User: The target is a reverse transcriptase-like protein from Nostocaceae.

Target sequence: MHYYSHPGFNHISSSQVTVYCYAISKKNPGWSIAATYNLDRKILATTRQYLGDVPKNIAEYHSIILGLKKSQELNFRNVMLCSNNLRVINQLQGFGEVDDLALMPLYHQVILLLSRFQFYKLEYRSWSEMKVMFSTILDMTEK

Starting nanobody, numbered sequentially along the chain: DVQLVESGGGLVQPGGSLRLSCAASESIFGIGLMAWYRQGPGEQRELVAVIMRSGNTIYADSVKGRFTISRDNAKNMVYLLMSNLRPEDTAVYYCNRFHIGPWGQGTQVTVSS

Folding the sequences together gives this model.
Amino acid sequence: MHYYSHPGFNHISSSQVTVYCYAISKKNPGWSIAATYNLDRKILATTRQYLGDVPKNIAEYHSIILGLKKSQELNFRNVMLCSNNLRVINQLQGFGEVDDLALMPLYHQVILLLSRFQFYKLEYRSWSEMKVMFSTILDMTEK
Amino acid sequence: DVQLVESGGGLVQPGGSLRLSCAASESIFGIGLMAWYRQGPGEQRELVAVIMRSGNTIYADSVKGRFTISRDNAKNMVYLLMSNLRPEDTAVYYCNRFHIGPWGQGTQVTVSS
């Protein structure tokens, strides 16, 4: 029986999601992955994209795009974006330089996606913390 | 609480230019992202341009190549130079810290022959 299909009545702030974004940059194949959680730490979605042999920073920006697009598709208006890459966080906060011409279009796209949310926050998370959030999807992609 | 006041709007013919100004009540040096938005009649507010403290700029596709955002941290000013204006650019323009409300009153730009 499914009496509580209205996720917002006790969770008005549940218009917020946390998105964990990571790039797997092993020797082929390479993957961008994102995992979307609600405030009760329940997984709402996982997404992944095979990128082949690309630089890790490119794959990391793609992982952010996957997570933000999924969050928008799920109609969440507030997002906390978590990454273990301080350089990417610093760049998205407007302080770090984006000096790679191949990265600039992806950076542009992330900023435009963030502009569509009511509120966003960028948070650093250690890899050990992040790894727990990806356990199922990492097993699939690491093979 | 940084207050931002927009000015410089007005009536202009198609193809014309305007420079919008955004005066901040406090230093903007520590603000990583400053932005211009616009809202046309009956439309949602949309991002026009972003400028980072790092010097990077980002433009909506509809204005790319025609608009230039700049910031003067010493004067606590953000500018939007608009050139080759089109009727579709008619809107109230707002300056804000990226995704931080509340919004000011904005400045009206009207492009009409």

Nothing here is measured in a lab; every structure and outcome is a computed prediction.

Is predicted binding preserved, improved or reduced by the binder swaps N56L and F98W?

Expert: Greatly reduced, with no reliable pose. In the starting design, our baseline, CDR2's Asn56 only grazes the target, while CDR3's Phe98 rests against target Ile111, Leu114, Ser115 and Tyr120. Tryptophan may be too bulky for that largely hydrophobic patch, though either swap could be responsible.

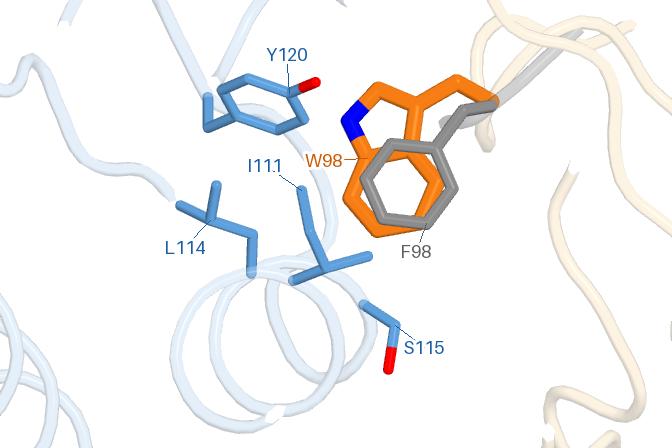
F98W laid onto the earlier pose, with the old side chain gray, the new one orange, and target Ile111, Leu114, Ser115 and Tyr120 blue. Each close-up shows one of several predicted models, with close polar atoms joined by dashes; the text counts only contacts that most of the models share.

User: Would G32P with N56T be expected to raise or lower binding?

Expert: Neither; it likely stays about the same. In CDR1, Pro32 leans on target Gly94 and Phe95, which glycine only brushed, and Thr56 remains peripheral. But the pose shifts: binder Met52 loses target Gly94 and Ile111, and binder Arg53 loses its backbone hydrogen bond to Gly94. Gains and losses may cancel, and the baseline stays.

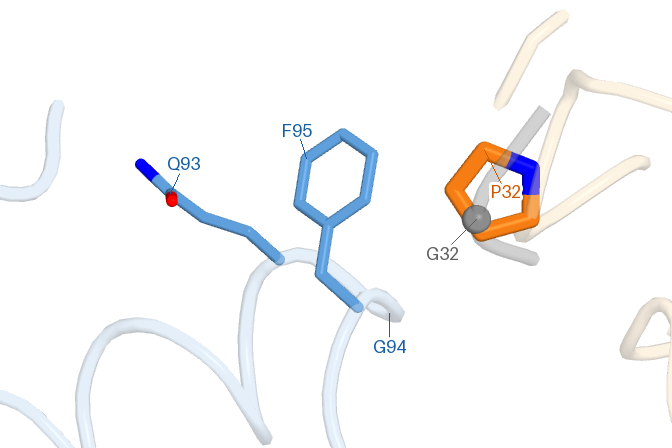
G32P beside target Gln93, Gly94 and Phe95.

User: Would the R53V and F98Q variant be preferred over the baseline?

Expert: No, the baseline is predicted to bind far better, and the variant finds no convincing placement. Binder Arg53, in CDR2, had touched target Phe95 and bonded backbone to backbone with Gly94. Branched valine might disturb that loop, while polar glutamine at 98 seems a poor substitute for a ring against target Ile111 and Leu114.

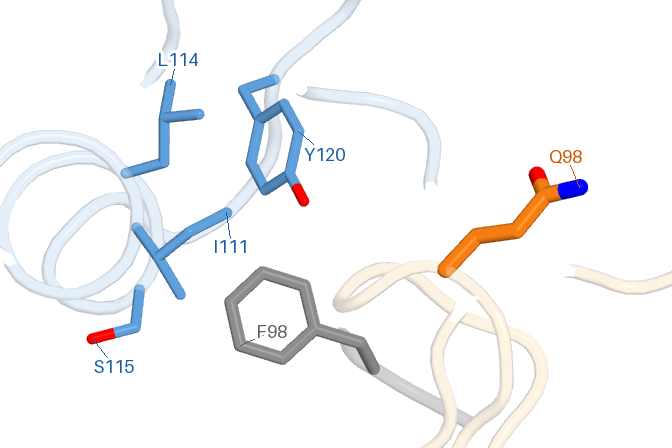
F98Q with target Ile111, Leu114, Ser115 and Tyr120.

User: Would M52Q plus H99Q leave the nanobody binding any differently?

Expert: Yes, far more weakly in the prediction, with no trustworthy pose. CDR2's Met52 had contacted target Gly94, Tyr107 and Ile111, and CDR3's His99 had hydrogen-bonded to the backbone of target Leu114, Ser115 and Phe117. Glutamines give up a hydrophobic chain and a ring, but this round cannot separate their effects.

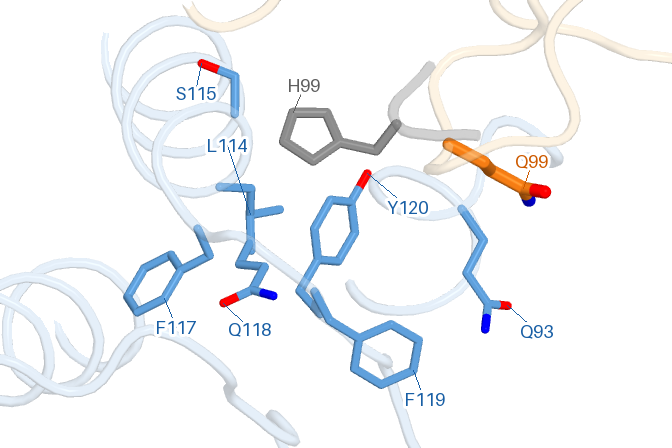
H99Q near target Leu114, Ser115, Phe117 and Tyr120.

User: Estimate whether I58P improves, impairs or maintains binding.

Expert: It likely impairs it severely, leaving no dependable pose. Binder Ile58, in CDR2, lies along a target helix, against Tyr107, His108, Ile111 and Leu112. Proline offers less reach and has no backbone NH, so it probably sacrifices that packing and may distort the binder's strand.

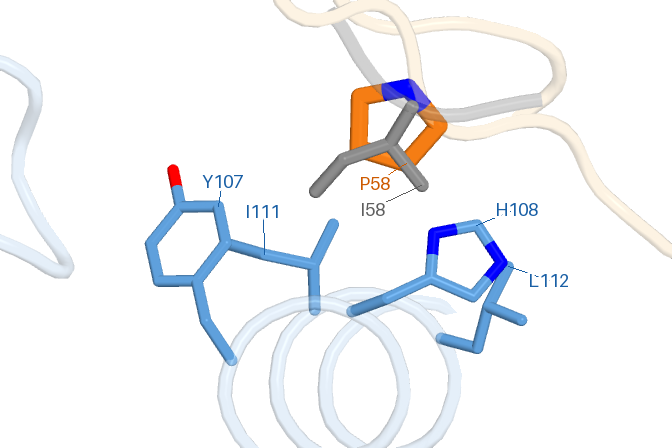
I58P facing target Tyr107, His108, Ile111 and Leu112.

User: Is modelled binding preserved, improved or reduced after I58H and H99L?

Expert: Sharply reduced, and the placement is again uncertain. Histidine puts a polar ring where isoleucine met target Ile111 and Leu112, and leucine's side chain cannot make the hydrogen bonds of binder His99. Either could contribute.

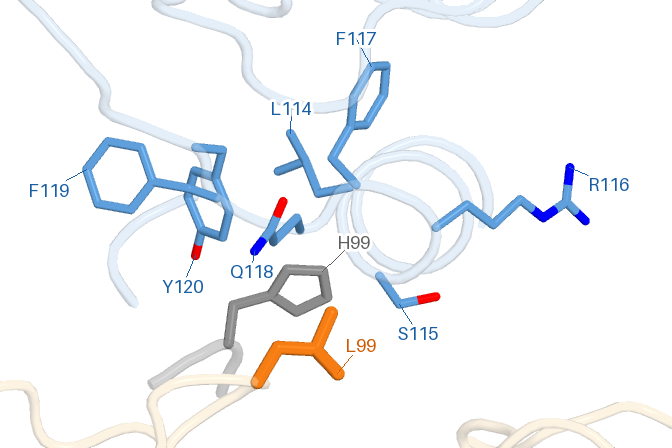
H99L laid onto the earlier pose, by target Leu114, Ser115, Phe117 and Tyr120.

User: Would M52Q with I58V be expected to raise or lower binding?

Expert: Lower it, most likely. Binder Gln52 hydrogen-bonds to target Tyr107 and the backbone of Gln91 and Gly96, but binder Arg53 and Ser54 lose their backbone-to-backbone bonds with target Gly94. Val58 keeps the helix contacts except Leu112. The new polar bonds apparently fail to repay the losses, so the starting design remains the baseline.

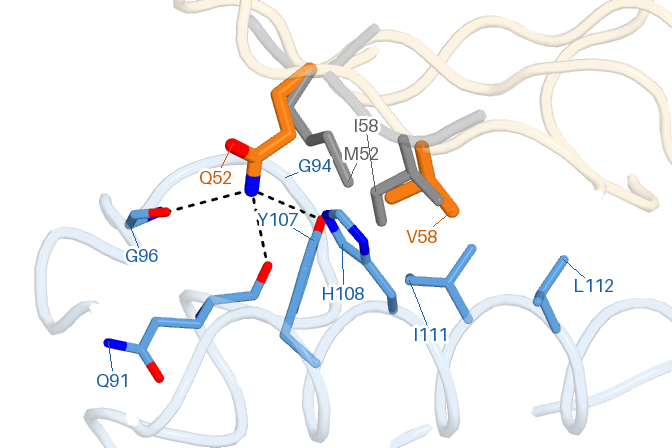
M52Q and I58V with target Gln91, Gly94, Gly96, Tyr107, His108, Ile111 and Leu112.

User: Would the R53Q variant be preferred for engaging the target?

Expert: Yes, it is predicted to bind better and becomes the baseline. Like arginine, Gln53 bonds to target Gly94 through the backbone and touches Phe95. A few contacts elsewhere disappear, including binder Met52's with target Ile111, so the contacts don't explain the gain. The positive charge, at least, seems dispensable.

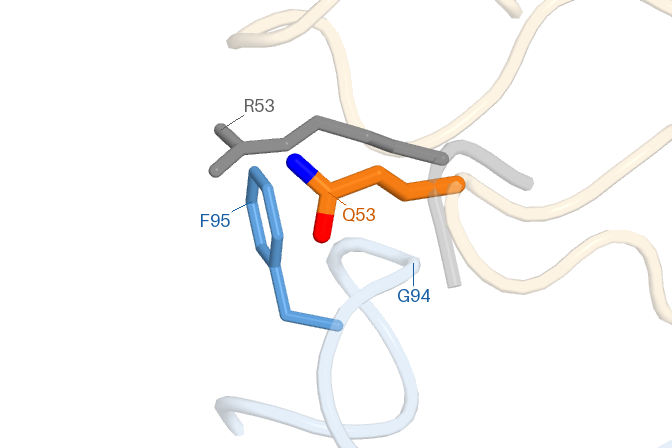
R53Q next to target Gly94 and Phe95.

User: Would Q53Y and N56E change how the nanobody binds?

Expert: Yes, it is expected to bind much more weakly, with no credible pose. Tyrosine may crowd the target's Gly94 and Phe95 loop, where glutamine fitted. Glutamate brings a charge toward hydrophobic target Val98 and Met104, which asparagine only skimmed. Both explanations are tentative.

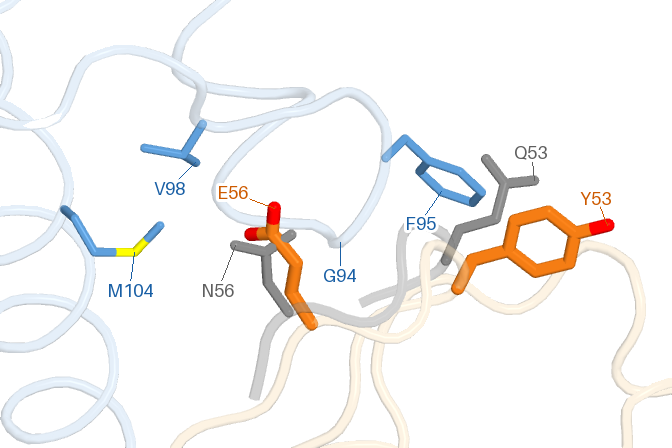
Q53Y and N56E with target Gly94, Phe95, Val98 and Met104.

User: Estimate whether N56Y with H99Q improves, impairs or maintains binding.

Expert: It likely improves it, and both swaps enter the baseline. Tyr56 settles against target Met104 and Tyr107, where asparagine did little. Binder Val50 picks up target Ile111, and Met52 picks up Phe95. Gln99 merely grazes target Tyr120, giving up histidine's Ser115 contact and Phe117 hydrogen bond. The added ring plausibly outweighs that loss, though neither swap is tested alone.

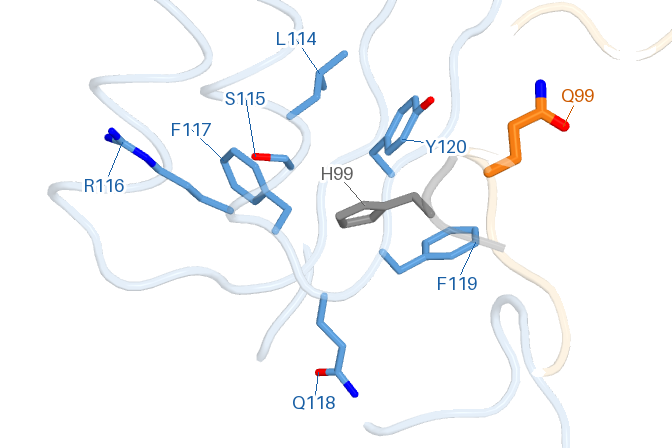
H99Q alongside target Ser115, Phe117 and Tyr120.

User: Is predicted binding preserved, improved or reduced following I58V and Q99M?

Expert: Improved, and this becomes the baseline. Met99 nestles against target Leu114, Ser115, Phe117 and Tyr120, a surface glutamine hardly reached and one that seems to suit a flexible hydrophobic chain. Val58 retains all of isoleucine's partners, and binder Tyr56 gains target Val98. The contacts point toward methionine, but the gain belongs to the pair.

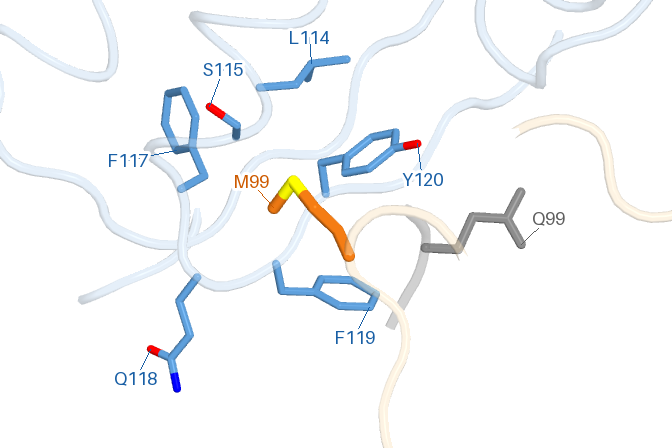
Q99M with target Leu114, Ser115, Phe117 and Tyr120.

User: Would V50I with F98Y be expected to raise or lower binding?

Expert: Most likely lower it a great deal; no reliable pose emerges. Binder Val50, in CDR2, and Phe98 both touch target Ile111 in the baseline. The swaps add only a carbon and a hydroxyl, which suggests little spare room there, or a cost to burying the hydroxyl.

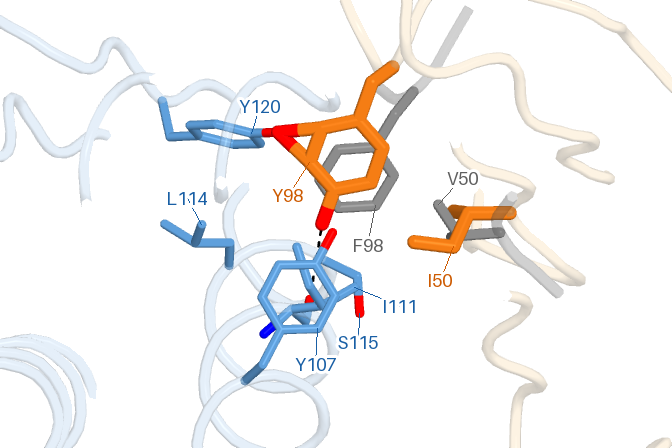
V50I and F98Y around target Ile111, Leu114, Ser115 and Tyr120.

User: Would the V58L and Y59L variant be preferred over the baseline?

Expert: No, the baseline is predicted to bind better. Leu58 keeps target Tyr107, His108 and Ile111 but misses Leu112, and binder position 59 is marginal with either residue. Binder Val50 also loses target Ile111, and Tyr56 loses Val98. Leucine's different branching may seat CDR2 less snugly, though losing Tyr59 could matter too.

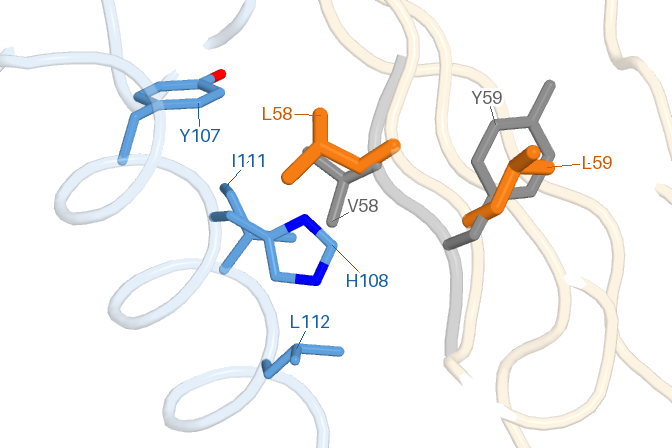
V58L and Y59L by target Tyr107, His108, Ile111 and Leu112.

User: Would G32Y plus F98W make any difference to binding?

Expert: Yes, modelled binding is far weaker, without a convincing placement. Tyrosine adds a large ring where binder Gly32 skirted target Gln93, Gly94 and Phe95. Tryptophan at 98 now features in a second steep drop with a different partner, which strengthens the suspicion of crowding without proving it.

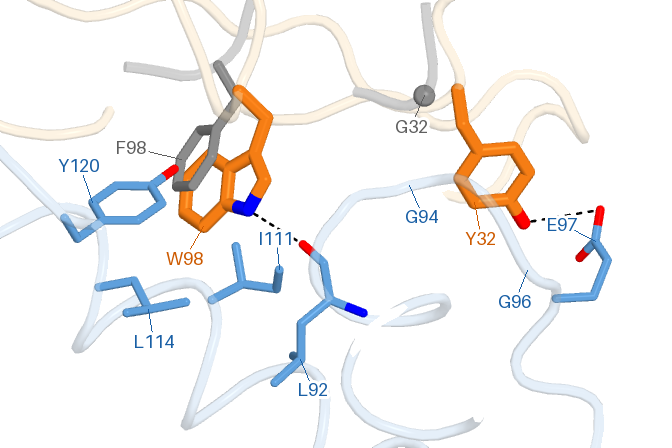
G32Y and F98W with target Gly94, Ile111, Leu114 and Tyr120.

User: Estimate whether G30I with F98I improves, impairs or maintains binding.

Expert: It likely impairs it badly. CDR1's Ile30, like glycine, only brushes target Phe95. Ile98 touches target Tyr120 and forms a backbone hydrogen bond with it, but lets go of Ile111, Leu114 and Ser115. Neighboring binder Met99 loses target Leu114, Ser115 and Phe117, suggesting that Phe98's ring helps hold CDR3 in place.

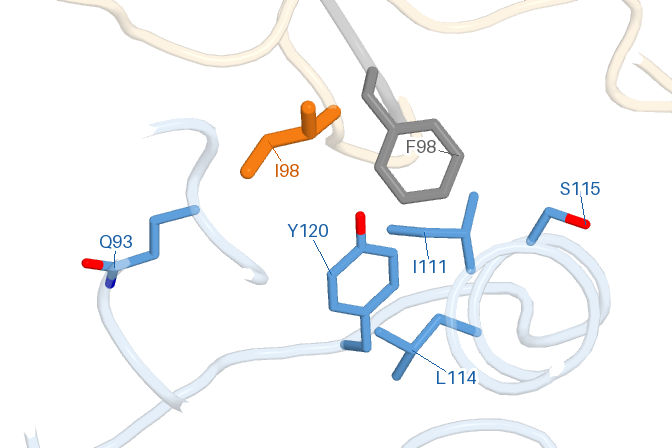
F98I near target Ile111, Leu114, Ser115 and Tyr120.

User: Is computed binding preserved, improved or reduced by M52I and F98V?

Expert: Greatly reduced. Ile52 keeps target Gly94 but loses methionine's reach to Phe95, Val98 and Tyr107. Binder Val98 scarcely meets target Tyr120 and leaves the rest of phenylalanine's patch, while binder Val58 loses target Leu112. Both shorter, branched side chains seem to underfill their sites, and the baseline holds.

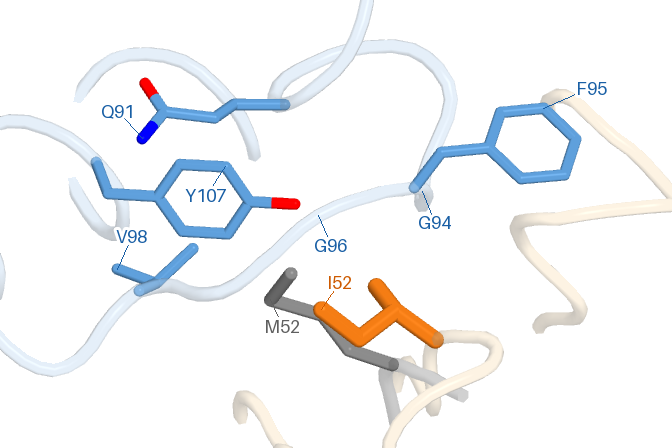
M52I with target Gly94, Phe95, Val98 and Tyr107.

User: Which design comes out best overall?

Expert: The one carrying R53Q, N56Y, I58V and H99M, the last reached by way of glutamine. It is predicted to bind far better than the start, with a confidently modelled interface.

Final sequence: DVQLVESGGGLVQPGGSLRLSCAASESIFGIGLMAWYRQGPGEQRELVAVIMQSGYTVYADSVKGRFTISRDNAKNMVYLLMSNLRPEDTAVYYCNRFMIGPWGQGTQVTVSS

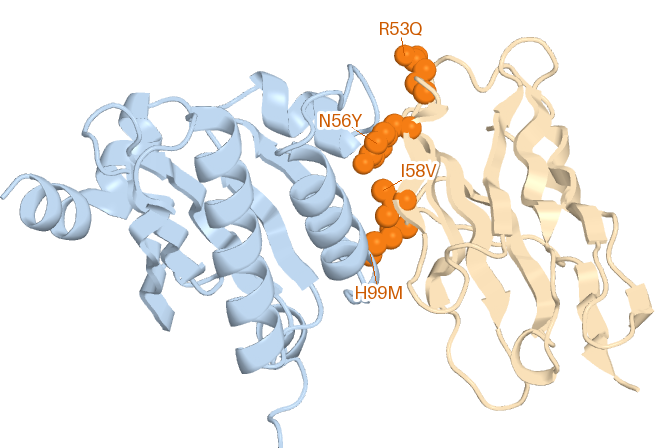
The whole final complex, with the target pale blue, the binder pale orange, and side chains that differ from the start as orange spheres.

User: What does this target want from a binder?

Expert: The predictions favor closely fitted, mostly hydrophobic side chains on the target helix spanning Met104 to Ser115 and on the surfaces to either side.

In CDR3, they favor phenylalanine at binder 98, against target Ile111, Leu114, Ser115 and Tyr120, with methionine at 99 extending to Phe117. Every variant replacing Phe98 fares far worse, although each carries a second swap.

Along the helix, they favor valine or isoleucine at binder 58, valine at 50 against target Ile111, and tyrosine at 56 covering target Val98, Met104 and Tyr107. Framework Leu47 adds contact with target Ser115.

At the target loop around Gly94 and Phe95, they favor a long, flexible methionine at binder 52 and glutamine at 53, whose backbone pairs with Gly94. Binder Leu33 rests nearby on target Gln93 and Gly94.

The clearest thing to avoid is proline at binder 58. On evidence from paired swaps, the predictions also discourage larger, smaller or more polar residues at 98, glutamine or isoleucine at 52, and added bulk at 50. Extra hydrogen bonds do not appear to make up for lost fit.